Fitting an antibody to an Mth938-like domain

The site on this Mth938-like domain-containing protein from Alphaproteobacteria poses a mixed chemical problem. Acidic side chains lie beside nonpolar patches and exposed backbone, so a binder must cover greasy surface while replacing the hydrogen bonds that polar groups would otherwise make with water. All structures and outcomes here are computed predictions, and real binding may differ.

Target sequence: MELSNTDFGSQPPIDAYGEMGFRIDKKRVEGSMYLLPDVGMFPWGVTAIDQVTPDHFVEIAAAIESFDLLLIGTGASLQFPSKEVREHLINIPLHFEVMDTGAACRTYNVLLGEQRRVAAALIAVE

Starting antibody Fv: VH: QVQLVQSGAEVKKPGASVKVSCKAFGYNFTDDNMHWVRQAPGQGLEWVGWITPKRGLTRYAQKFQGRVTMTRDTSISTAYMELSRLRSDDTAVYYCARSPRNLPNPKISWGQGTMVTVSS VL: DIQMTQSPSSVSASVGDRVTIACQASQYIDNYLNWYQQRPGKAPQLLIYAASNLASGVPSRFSGSGSGTDFTLTINSLQPEDFATYYCQQLYRLLLTFGGGTKLEIK

Antibody residues are marked HC (heavy chain) or LC (light chain), and unmarked residues belong to the target. Numbering runs sequentially along each chain rather than following an antibody scheme. The parent sequence is the best design at each point.

1. HC Asn33→Ser with LC Tyr32→Asn/Tyr92→Gly/Arg93→Lys ranks far lower than the start. In the parent sequence, HC Asn33 hydrogen-bonds to the Val39 backbone, both LC tyrosines rest against Pro43, and LC Arg93 forms salt bridges with Asp55 and Glu59. The model cannot place this variant reliably, and no single change can be blamed.

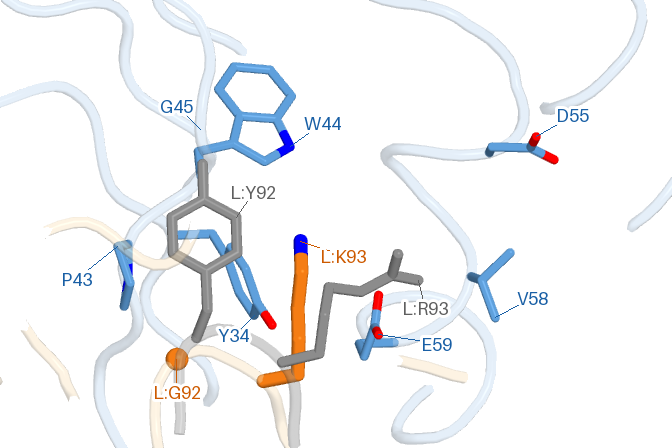
LC Arg93→Lys/Tyr92→Gly near Pro43, Asp55 and Glu59, with old side chains gray, new ones orange and target residues blue. Here and below, any dashes link polar atoms that lie close in one sampled model; only those that persist from model to model count as bonds in the text.

2. HC Lys54→Arg, in CDR-H2, leaves predicted binding about the same and is not kept. Lysine hydrogen-bonds to Ser10, whereas arginine only grazes Ser10 and Asp38, suggesting that this bond contributes little.

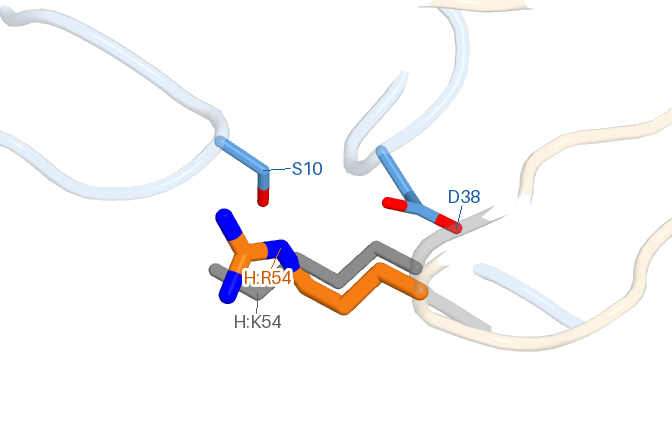
HC Lys54→Arg beside Ser10 and Asp38.

3. With HC Arg55→Phe, the ranking hardly moves, and the parent sequence stays. This CDR-H2 arginine hydrogen-bonds to the Ser66 backbone but sits near the similarly charged Arg117. Phenylalanine keeps the bond from its own backbone to Asp38 and lies against Pro37, Asp38 and Ser66. Added packing and reduced repulsion may offset the lost hydrogen bond.

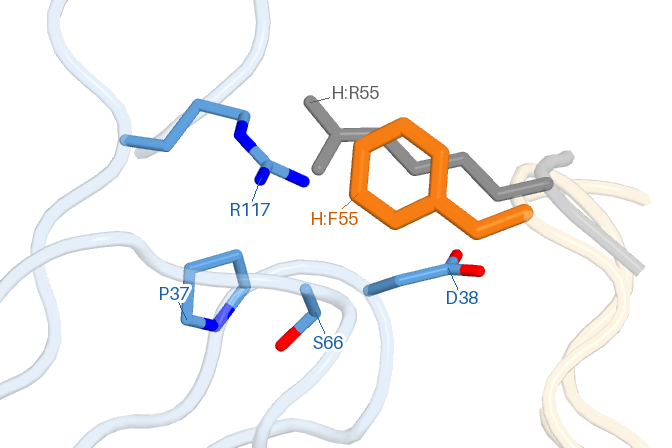
HC Arg55→Phe among Pro37, Asp38, Ser66 and Arg117.

4. LC Tyr32→Trp, in CDR-L1, is predicted to bind about as well as the parent sequence and is set aside. Either ring covers Pro43. Elsewhere, HC Arg59 gains a salt bridge to Glu59 while HC Arg101 loses its backbone bond to Met41, so the larger ring seems to redistribute contacts without net benefit.

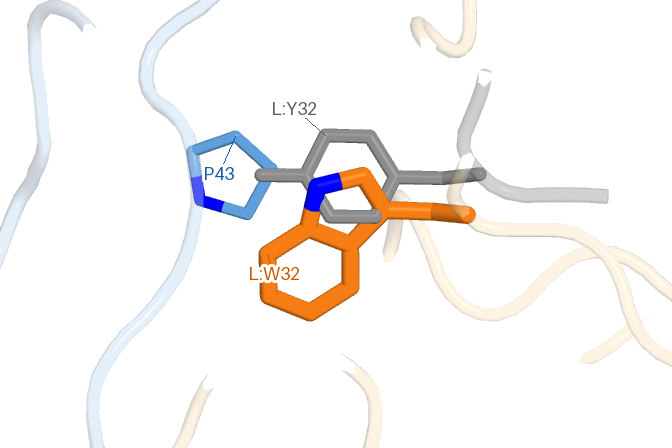
LC Tyr32→Trp next to Pro43.

5. For HC Thr52→Asn/Arg59→Ala/Leu103→Phe with LC Tyr92→Asp, predicted binding is much weaker. The original residues supply a hydrogen bond to Asp38 and packing against Ala62 and the Met41 to Pro43 strand. Disturbing several parts of the interface together may be too much, but there is no trustworthy modelled arrangement to inspect.

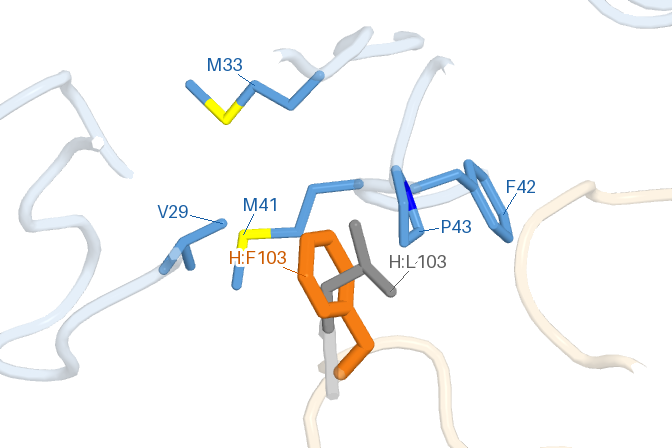
HC Leu103→Phe near Met41, Phe42 and Pro43.

6. HC Asn102→Tyr improves the modelled interface and enters the parent sequence. Asparagine at this CDR-H3 position touches only Met41. Tyrosine reaches Gln11, Pro12, Leu35 and Gly40 and hydrogen-bonds to the backbones of Leu36 and Asp38. A ring tipped with a hydroxyl plausibly suits this mixture of nonpolar surface and exposed peptide groups. Neighbouring HC Leu103 leaves the Met41 to Pro43 strand for Lys27, and HC Arg59 pairs with Glu59.

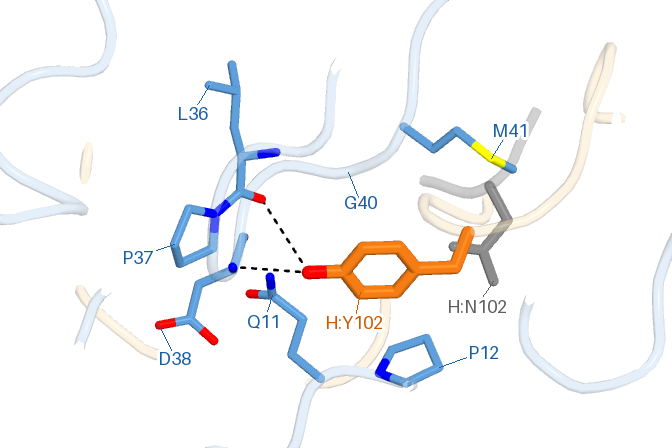
HC Asn102→Tyr with Gln11, Pro12, Leu36, Asp38 and Met41.

7. LC Tyr92→Asn, in CDR-L3, ranks lower. Both residues touch Pro43, but asparagine lacks tyrosine's hydrogen bond to the Gly45 backbone. That loss, along with a smaller nonpolar surface to lay against the proline, may account for the decline.

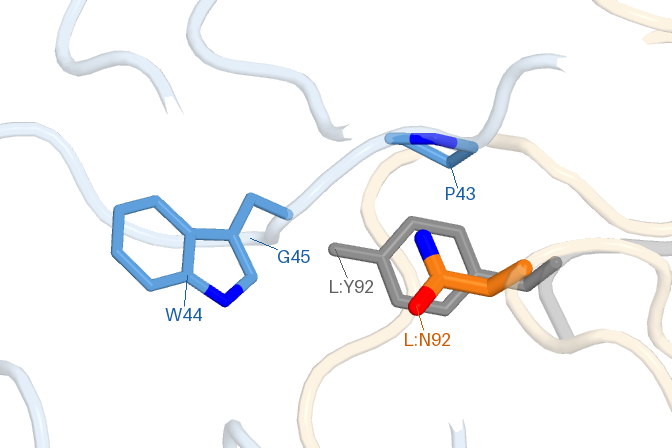
LC Tyr92→Asn beside Pro43, Trp44 and Gly45.

8. The variant HC Arg55→Ser/Arg59→Lys/Arg101→Gly with LC Tyr92→Gly is far less likely to bind, by the model, and has no dependable placement. In the parent sequence, HC Arg55 and HC Arg101 form salt bridges with Asp38, and HC Arg59 forms one with Glu59. The glycines remove contacting side chains and may loosen both CDR3 loops, though the individual effects cannot be separated.

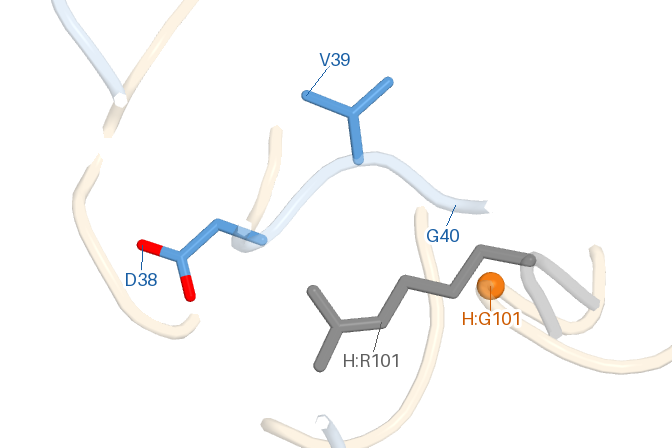
HC Arg101→Gly near Asp38, Val39 and Gly40.

9. LC Tyr92→Leu is predicted to bind worse. Leucine contacts Pro43 and Gly45 but loses the hydrogen bond to the latter. The antibody also shifts, breaking the salt bridges from HC Arg59 to Glu59 and from HC Arg101 to Asp38. Nonpolar character alone appears insufficient in this parent sequence.

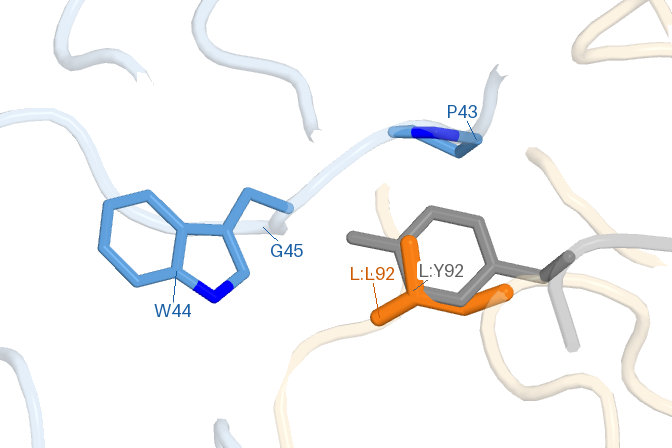
LC Tyr92→Leu beside Pro43, Trp44 and Gly45.

10. With HC Asn33→Tyr, the modelled interface deteriorates sharply. The CDR-H1 asparagine hydrogen-bonds to the Val39 backbone, and a bulky ring probably cannot fit the same space or reproduce that geometry. This remains an inference, since the model finds no convincing complex.

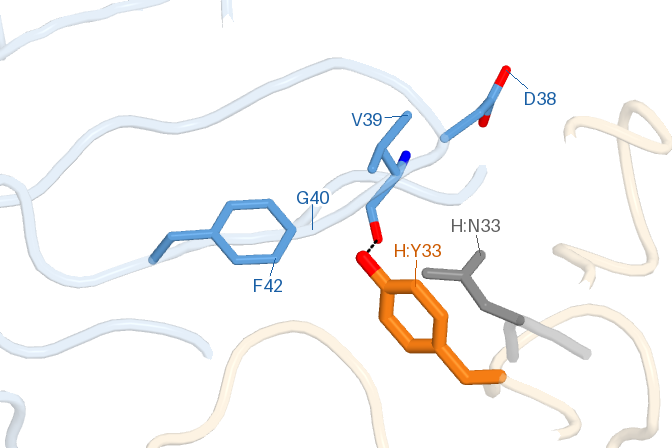
HC Asn33→Tyr with Asp38, Val39, Gly40 and Phe42.

11. HC Arg55→Asn ranks higher and is carried forward. Asparagine gives up the Asp38 salt bridge and the Ser66 backbone bond and only brushes the target, but it removes the positive charge beside Arg117. Relief of repulsion may be only part of the story, because phenylalanine also removes that charge, with no gain in the earlier parent sequence. The smaller residue may let the antibody settle differently: LC Arg93 regains salt bridges to Asp55 and Glu59.

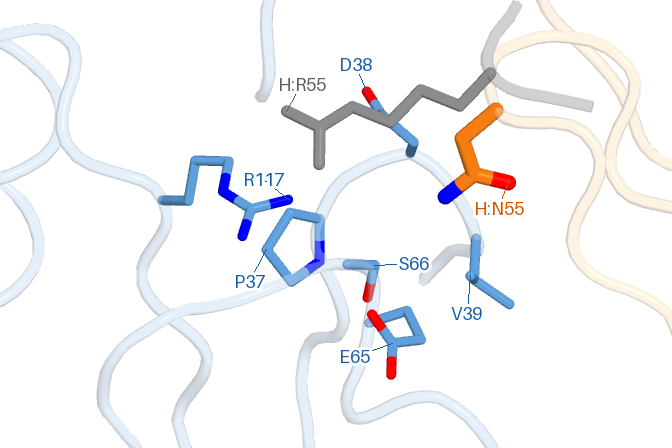
HC Arg55→Asn among Pro37, Asp38, Ser66 and Arg117.

12. For HC Lys54→Arg/Leu103→Asp with LC Tyr92→Met/Leu94→Gly, predicted binding is much stronger, and all four changes join the parent sequence. HC Arg54 adds a salt bridge to Asp38, which lysine merely touches. HC Asp103 keeps leucine's contact with Lys27 and brings a complementary charge, although no salt bridge appears. LC Met92 extends tyrosine's coverage of Pro43 and Gly45 to Trp44. LC Gly94 largely surrenders contact with Phe42 and Glu59, perhaps making room as HC Arg59 pairs with Glu59 and LC Arg93 reaches Tyr34. The credit belongs to the group, especially as HC Lys54→Arg alone is neutral in the starting design.

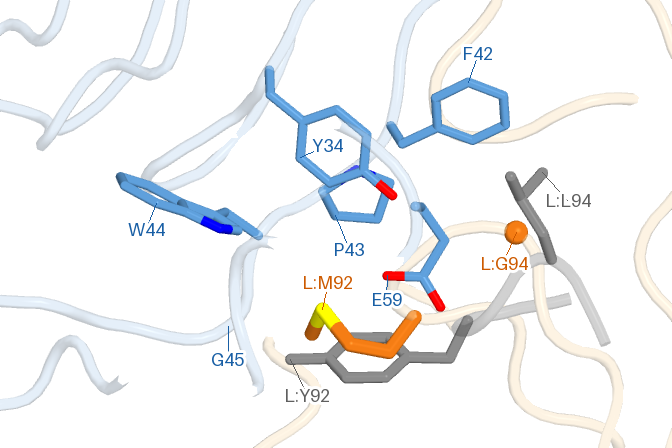
LC Tyr92→Met/Leu94→Gly with Tyr34, Phe42, Pro43, Trp44, Gly45 and Glu59.

13. LC Arg93→Ile ranks far lower. Arginine lies against Tyr34 and Trp44, makes a backbone-to-backbone hydrogen bond with Pro43, and pairs with both Asp55 and Glu59 on a target helix. Isoleucine holds no consistent contact. Short, branched and uncharged, it presumably lacks both the reach and the charge for this acidic patch.

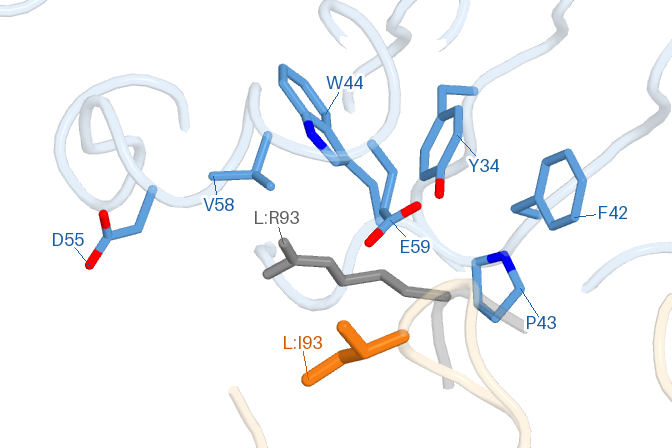
LC Arg93→Ile near Tyr34, Trp44, Asp55 and Glu59.

14. LC Asp30→Ser makes no appreciable difference to predicted binding and is not adopted. The CDR-L1 aspartate rests against the target's Glu30, which serine scarcely reaches. Losing this contact between two acids seems to matter little.

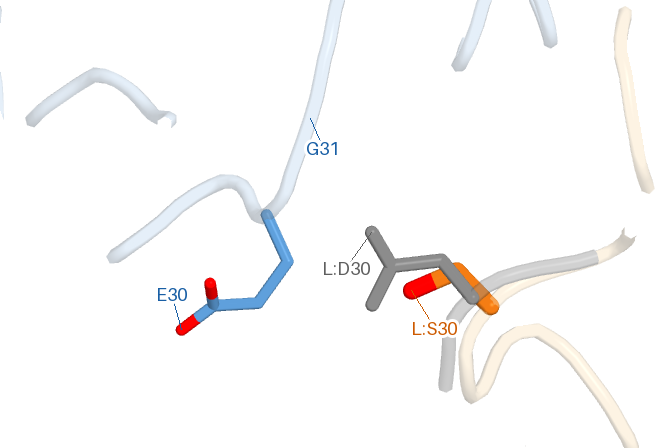
LC Asp30→Ser beside the target's Glu30 and Gly31.

The best design overall is variant 12, which ranks far above the start and has a confidently predicted interface. It carries HC Lys54→Arg/Arg55→Asn/Asn102→Tyr/Leu103→Asp and LC Tyr92→Met/Leu94→Gly.

Final sequence: VH: QVQLVQSGAEVKKPGASVKVSCKAFGYNFTDDNMHWVRQAPGQGLEWVGWITPRNGLTRYAQKFQGRVTMTRDTSISTAYMELSRLRSDDTAVYYCARSPRYDPNPKISWGQGTMVTVSS VL: DIQMTQSPSSVSASVGDRVTIACQASQYIDNYLNWYQQRPGKAPQLLIYAASNLASGVPSRFSGSGSGTDFTLTINSLQPEDFATYYCQQLMRGLLTFGGGTKLEIK

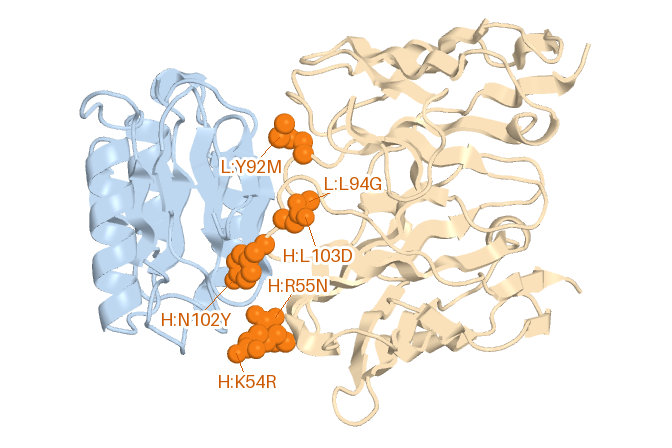
The whole final complex, with the target pale blue, the binder pale orange and side chains that differ from the start as orange spheres.

The predictions favor positive charge aimed at the target's acids, most clearly LC Arg93 at Asp55 and Glu59. HC Arg59 also meets Glu59, while HC Arg54 and HC Arg101 engage Asp38. Along the exposed backbone around Val39, the model prefers compact, polar HC Asn33 and aromatic HC Tyr102. Near Arg117 it prefers small, neutral HC Asn55.

Around Pro43, either tyrosine or tryptophan serves at LC position 32. LC Met92 is supported only in combination with LC Gly94, HC Arg54 and HC Asp103. The predictions argue against a bulky ring at HC position 33, asparagine or leucine alone at LC position 92, losing the long cation at LC position 93, and replacing several hydrogen-bonding or salt-bridging anchors at once.